Designing a minibinder against a Hibiscus RNase H domain protein

The target is an RNase H type-1 domain-containing protein from Hibiscus syriacus.

Target sequence: MEASAPRLVYSNTDGAVHKISSNGSVGGLIRNMNGDWIIGFNKPVGISTPLQAELWGILEGLHLALSHNFERLQWQTDSAEALNLVSSPMTNCSPIALVRSIANLISKQWKIEFILIRREANVAADFLAKTTADTNERAQTYIVTPQEIIPLLQRDLYGPAFLRI

Starting binder sequence: SLEELRREYERARHDVDALRALLAKYAGREPIPEEIIRAIEEFLEELKDDEEAARLENAIEVYQLARQAYEEAARQ

The predicted pose of the binder on its target:
Amino acid sequence: MEASAPRLVYSNTDGAVHKISSNGSVGGLIRNMNGDWIIGFNKPVGISTPLQAELWGILEGLHLALSHNFERLQWQTDSAEALNLVSSPMTNCSPIALVRSIANLISKQWKIEFILIRREANVAADFLAKTTADTNERAQTYIVTPQEIIPLLQRDLYGPAFLRI
Amino acid sequence: SLEELRREYERARHDVDALRALLAKYAGREPIPEEIIRAIEEFLEELKDDEEAARLENAIEVYQLARQAYEEAARQ
């Protein structure tokens, strides 16, 4: 059984909102247990509050993870409010449509643990979210680590004080 | 103008993405008439797909927050 146990992957997501236009954008990445890059993404999500952008980041990351058939994920967010909404018993009766959409995806055939991390440990996801704040771009996926992300990944992975694992 | 806004609404009234664009265009600017906002909210309640509803719901909330901020500033 242990030889066939599902491999754990790590997801980081973040949302950003342009201060003038209120246009939201999201970004995220998935890494294996060794910290190796599997895939990243960013996507404009339309006008949003900061919380809405964080939730869109989780939703879009979940769609990506589902399409790659991951079965066990640790989901890292730096938003305590978003974490509370998606982890609450009230999620299945939430009046918030976005939260219900996330709940539907969480209920699929996988195991997801959401954890809160510090913003200083989520810099790669933040960079991805902020590099596509414009509204005219479709979702992009990054199978190869963008060069600008490499040092940010090392900062996110390095230093147990930020991750609390 | 109000006439232009009403024409834009009539073209957008059953199109979530067009309604989102309308709400974004007028966020923090001229108020959208209350009867149009109510009609958009009624359309939101008819949407069966939660992700589509979320997109419209979010845009309505951003518009309402922008209106609150504008009205508060005008009270000075």

All structures here are computed models, and every effect on binding is an estimate that no experiment has checked.

What does proline in place of Val16 do to the binder? The valine sits in the second helix and has no lasting contact with the target. The mutant scores below its parent, the starting design. It cannot be placed reliably on the target, perhaps because proline, lacking a backbone amide hydrogen, disturbs the helix.

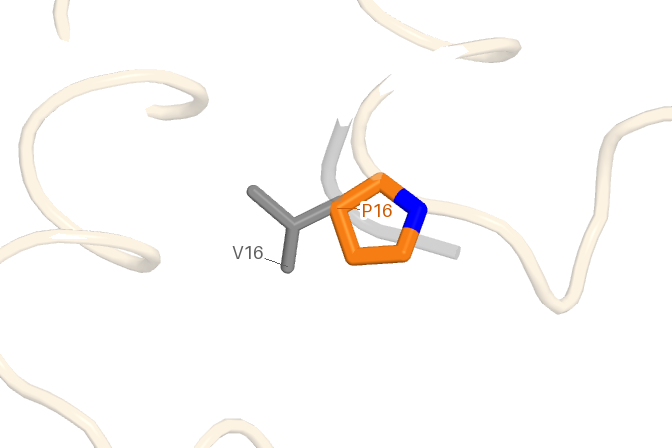
Proline in place of binder Val16, with the old side chain gray and the new one orange; target residues, blue in close-ups, are too distant to appear here. Dashes in these pictures mark polar contacts in a single prediction; the text goes by what most predictions agree on, which may be fewer bonds.

Does arginine in place of Glu71 matter? This glutamate, in the binder's fourth helix, does not engage the target. The replacement is predicted to be neutral and is not kept. Arginine finds no partner either, which probably explains why reversing the charge counts for so little.

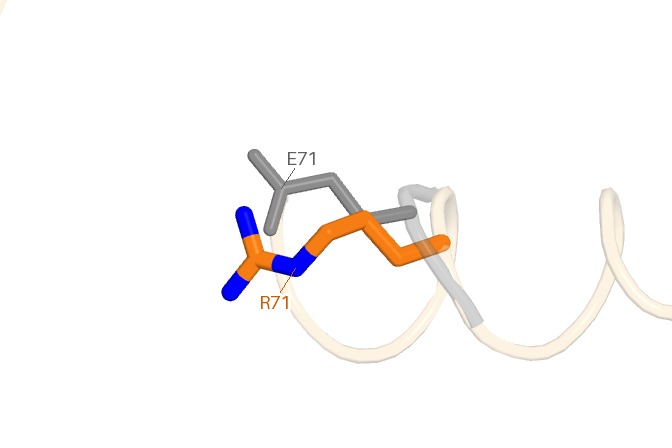
Arginine in place of binder Glu71, with no target residue near enough to show.

What about glutamine in place of Leu65 together with lysine in place of Ala66? On the same helix, Leu65 grazes the target's Thr49, while Ala66 makes no persistent contact. Predicted affinity increases, and this mutant becomes the parent. Gln65 still only grazes Thr49, but Lys66 hydrogen-bonds to the target's Ser22 and the backbone of its Ile20. Lysine's reach may be what helps, though this pair alone cannot separate the two replacements.

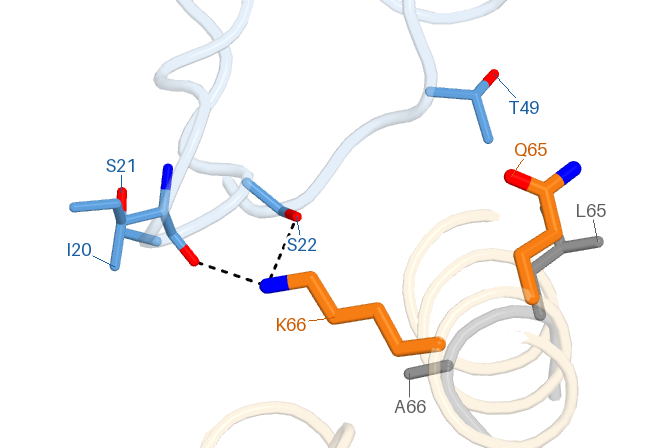
Glutamine and lysine in place of binder Leu65 and Ala66, with target Ile20, Ser21, Ser22 and Thr49.

How does asparagine fare in place of Arg55? The arginine, also in the fourth helix, lies against the target's Trp56. The mutant scores far below the parent, and no convincing bound arrangement emerges. Arginine's hydrocarbon stem can cover an aromatic ring, which short, polar asparagine probably does poorly.

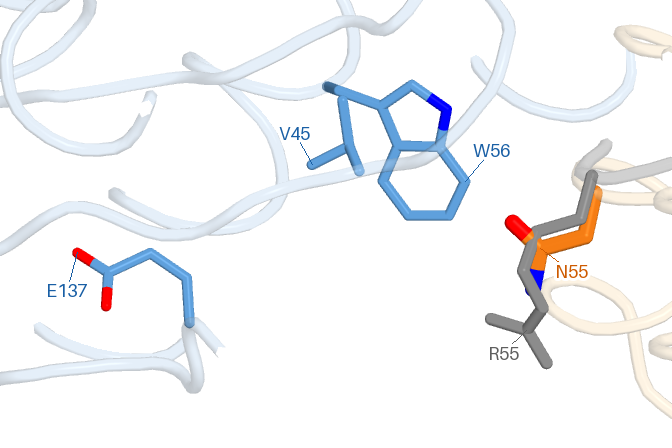
Asparagine in place of binder Arg55, with target Val45, Trp56 and Glu137.

What happens one turn along, with tyrosine in place of Asn58? The asparagine rests against the target's Gln52 and hydrogen-bonds to both it and Trp56. Predicted affinity decreases sharply. The model gives no dependable complex, suggesting that a bulky ring does not fit so close to this target helix.

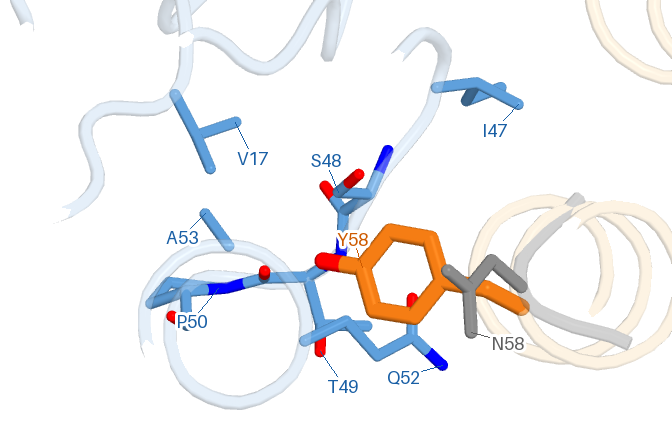
Tyrosine in place of binder Asn58, overlaid on the parent's pose, with target residues including Ile47, Ser48, Thr49 and Gln52.

Does leucine suit the binder in place of Glu57? The glutamate hydrogen-bonds to the backbone of the target's Ala97, near the start of a helix. The replacement is predicted to be strongly deleterious, leaving the binder's position uncertain. Exposed backbone amides at a helix start welcome a carboxylate, and leucine's inability to accept their hydrogen bonds is a likely cause.

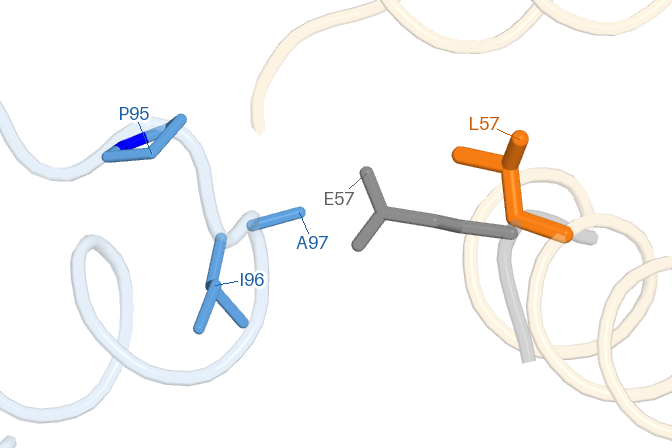
Leucine in place of binder Glu57, with target Pro95, Ile96 and Ala97.

What comes of aspartate in place of Gln65? The glutamine only brushes the target's Thr49. The mutant scores about level with the parent, so glutamine stays. Aspartate touches Thr49 just as lightly, and the position appears to contribute little.

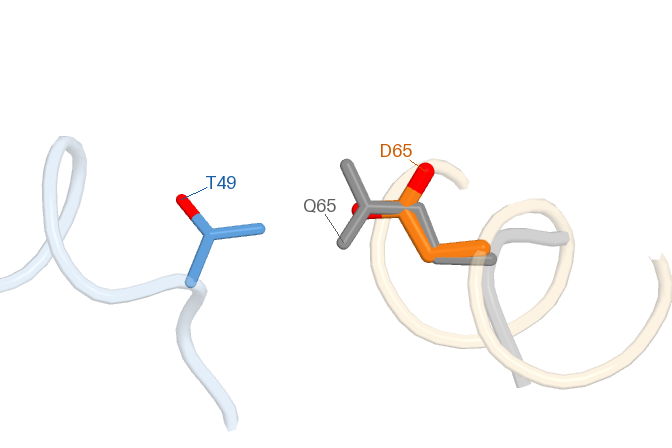
Aspartate in place of binder Gln65, with target Thr49.

How does the binder respond to asparagine in place of Glu51 and methionine in place of Gln65? Glu51 contacts the target's Leu59 and hydrogen-bonds to its His63, although the target's like-charged Glu60 is close; Gln65 skims target Thr49. Predicted affinity decreases. Asn51 makes only glancing contact with target Trp56 and Ser101, Met65 has no regular partner, and the binder's Asp50 no longer presses against target Arg100. Losing Glu51's contacts may outweigh any relief from repulsion, but neither replacement is tested alone.

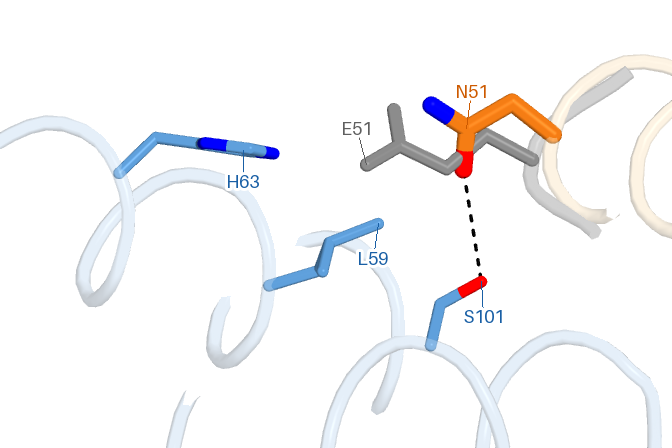
Asparagine in place of binder Glu51, with target Leu59, His63 and Ser101.

What does arginine do in place of Ala59? The alanine's methyl group just reaches Ile47 in a target loop. This mutant scores far below the parent and has no trustworthy placement on the target. A long, charged side chain is probably hard to accommodate beside the nonpolar isoleucine.

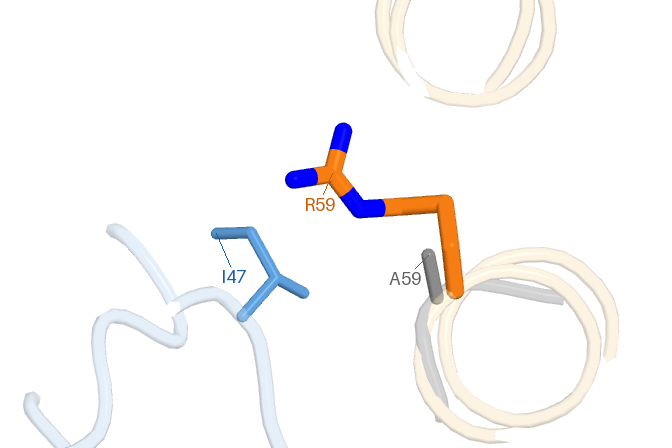
Arginine in place of binder Ala59, with target Ile47.

What about serine in place of Asn58? The parent's asparagine hydrogen-bonds to the target's Gln52 and Trp56. The replacement is predicted to be beneficial and is carried forward. Serine keeps the bond to Trp56 and gives up the one to Gln52, while the binder's Asp50 and Glu51 gain backbone hydrogen bonds to target Ser101. Taken with the tyrosine result, this suggests that a small side chain lets the helix settle more snugly.

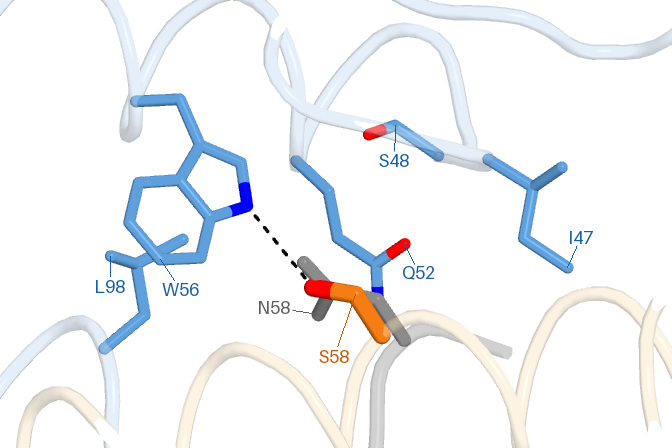
Serine in place of binder Asn58, with target Ile47, Ser48, Gln52, Trp56 and Leu98.

How does methionine fare in place of Ala59? In the new parent, the alanine sits against the target's Ile47. The mutant scores below the parent. Methionine keeps that contact, and binder Ser58 gains a backbone hydrogen bond to target Gln52, but the binder's Ala24, Ala54 and Glu57 lose their respective contacts with target Ile47, Trp56 and Ile96. Even uncharged bulk seems to shift the surrounding fit.

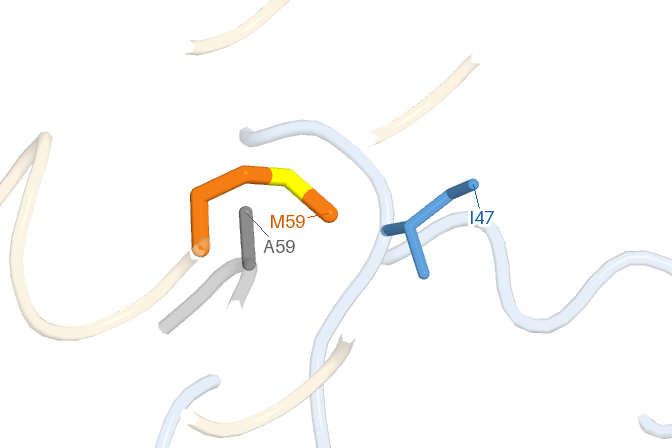
Methionine in place of binder Ala59, with target Ile47.

What follows from tryptophan in place of Glu57? The glutamate now nestles against the target's Ile96 and Ala97 and hydrogen-bonds to the backbone of Ala97 and Leu98. Predicted affinity decreases steeply, and the complex is no longer well defined. Like leucine, tryptophan offers nonpolar surface without a carboxylate, which points again to the importance of accepting those backbone bonds.

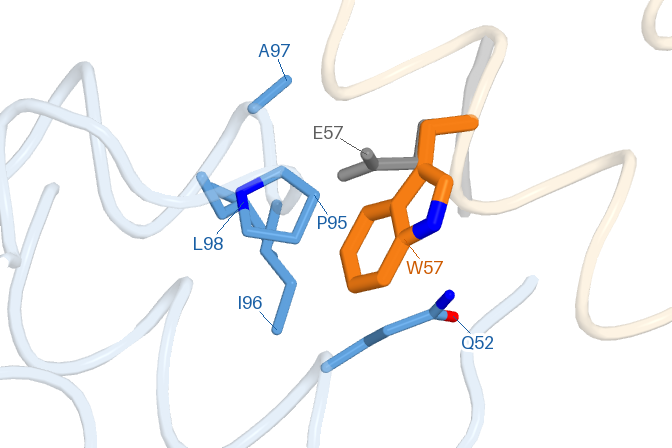
Tryptophan in place of binder Glu57, with target Gln52, Pro95, Ile96, Ala97 and Leu98.

And lysine in place of Ala54, combined with arginine in place of Ala59? Ala54 is tucked among the target's Trp56, Ala97 and Leu98, and Ala59 meets its Ile47. The pair is predicted to be highly deleterious, with no clear binding mode. Both long, charged side chains may crowd nonpolar sites. Arginine alone does similar harm in an earlier parent, however, so lysine's share is unknown.

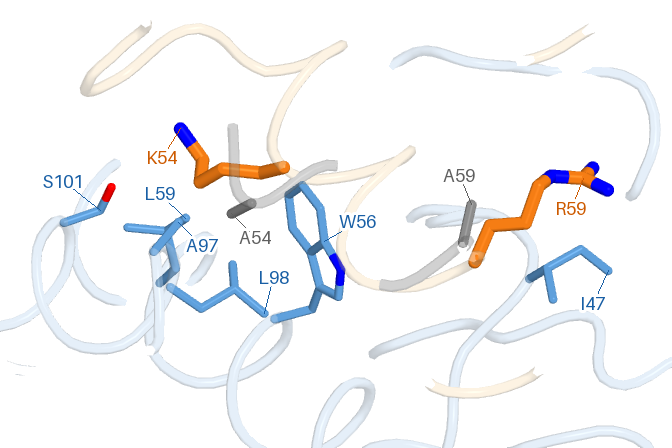
Lysine and arginine in place of binder Ala54 and Ala59, with target residues including Ile47, Trp56, Ala97 and Leu98.

Does asparagine in place of Lys66 make a difference? The lysine hydrogen-bonds to the target's Ser22 and Ile20 backbone. The mutant scores far below the parent. Asparagine makes no sustained target contact, presumably because it is too short to span the gap. This supports lysine as the useful half of the pair that introduced it.

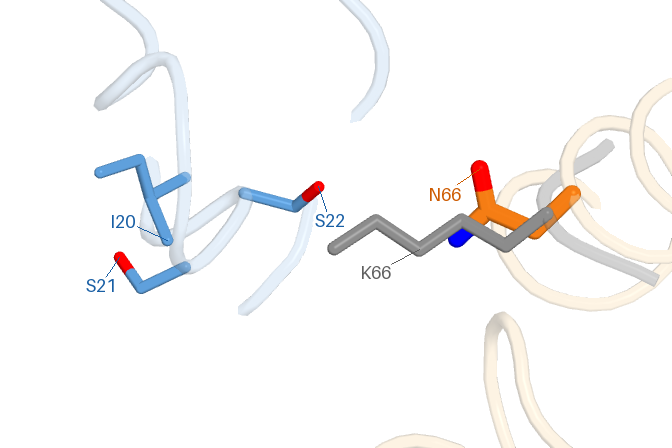
Asparagine in place of binder Lys66, with target Ile20, Ser21 and Ser22.

What does serine bring in place of Asp50? The aspartate lies against the target's Arg100 and Ser101, forming a salt bridge with the first and a backbone hydrogen bond with the second. Predicted affinity decreases greatly. Serine scarcely reaches Ser101, and binder Glu51 loses its backbone bond to that residue. The binder's Asp49 takes up a salt bridge with Arg100, but apparently cannot make up for the original arrangement.

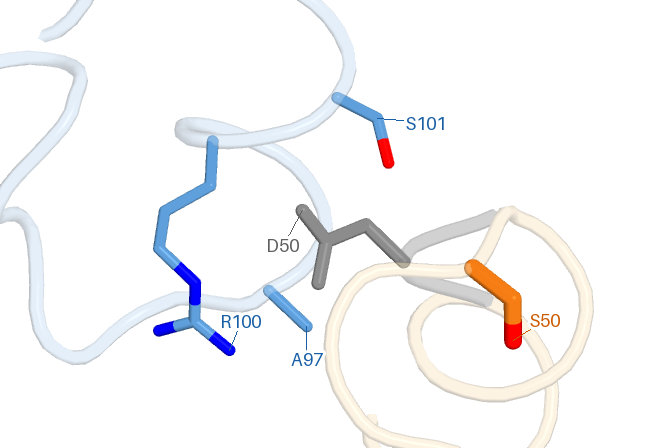
Serine in place of binder Asp50, with target Ala97, Arg100 and Ser101.

What about tyrosine in place of Asp50, along with valine in place of Ala53? Asp50 pairs with the target's Arg100, and Ala53 lightly touches its Ala97. The mutant scores far below the parent. Tyrosine instead meets target Leu59, Glu60 and His63, hydrogen-bonding to Glu60, while valine rests on Ala97. Binder Glu51 loses its packing against Leu59 and His63, and binder Glu51 and Arg55 end up near like charges, the target's Glu60 and Lys43. The lost salt bridge and this rearrangement plausibly outweigh the new contacts, though valine's effect cannot be separated.

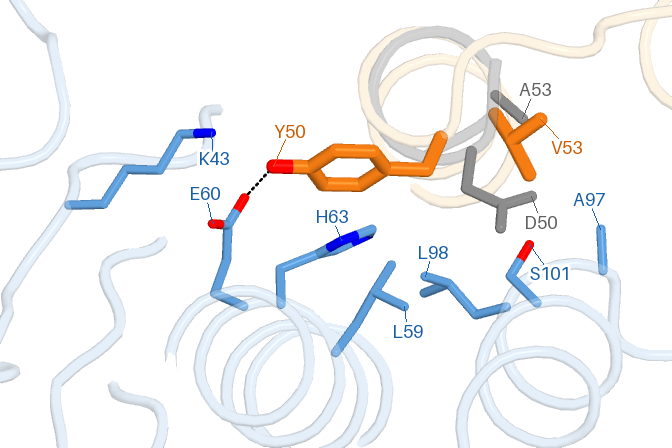
Tyrosine and valine in place of binder Asp50 and Ala53, with the parent overlaid on the new pose and target residues including Lys43, Leu59, Glu60, His63 and Ala97.

How does isoleucine fare in place of Arg55? The arginine still leans on the target's Trp56. Predicted affinity increases, and the replacement is kept. Isoleucine covers the same tryptophan, although binder Glu57 loses its bond to the target's Leu98 backbone and binder Glu61 its packing against target Gln52. The contacts alone do not explain the gain, but alongside the asparagine result it suggests that nonpolar surface matters more here than charge.

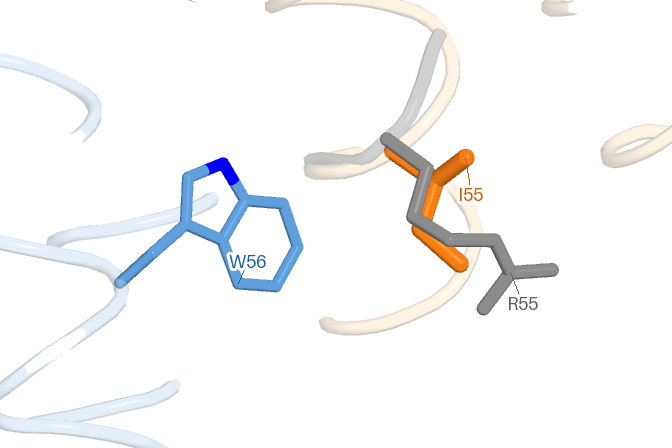
Isoleucine in place of binder Arg55, with target Trp56.

This mutant is the best design overall and scores far above the start. It carries isoleucine in place of Arg55, serine in place of Asn58, glutamine in place of Leu65 and lysine in place of Ala66, and its interface is modelled with confidence.

Final binder sequence: SLEELRREYERARHDVDALRALLAKYAGREPIPEEIIRAIEEFLEELKDDEEAAILESAIEVYQQKRQAYEEAARQ

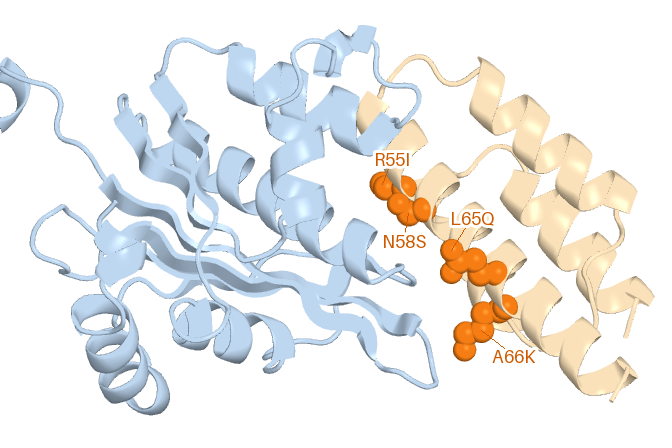
The whole final complex, with the target pale blue, the binder pale orange and the side chains that differ from the start as orange spheres.

The predictions favor a binder whose fourth helix carries most of the interface, with compact side chains at its center. These are a nonpolar Ile55 and a small, hydrogen-bonding Ser58 against the target's Trp56, and Ala59 beside its Ile47. Binder Ala54 and Val62 add nonpolar contacts, while Arg20 and Ala24 in the second helix meet the target's Val45 backbone and Ile47, though none of these four is varied alone.

Around that center, the models prefer well-placed charged groups on the binder: Asp50 for the target's Arg100, Glu57 for its backbone at Ala97, a long Lys66 for its backbone at Ile20 and, less certainly, Glu51 for its His63. Binder positions 65 and 71 appear more tolerant. The predictions argue against bulk at binder positions 58 and 59, a short polar side chain at 55 or 66, removal of the carboxylate at 50 or 57, and proline within the second helix.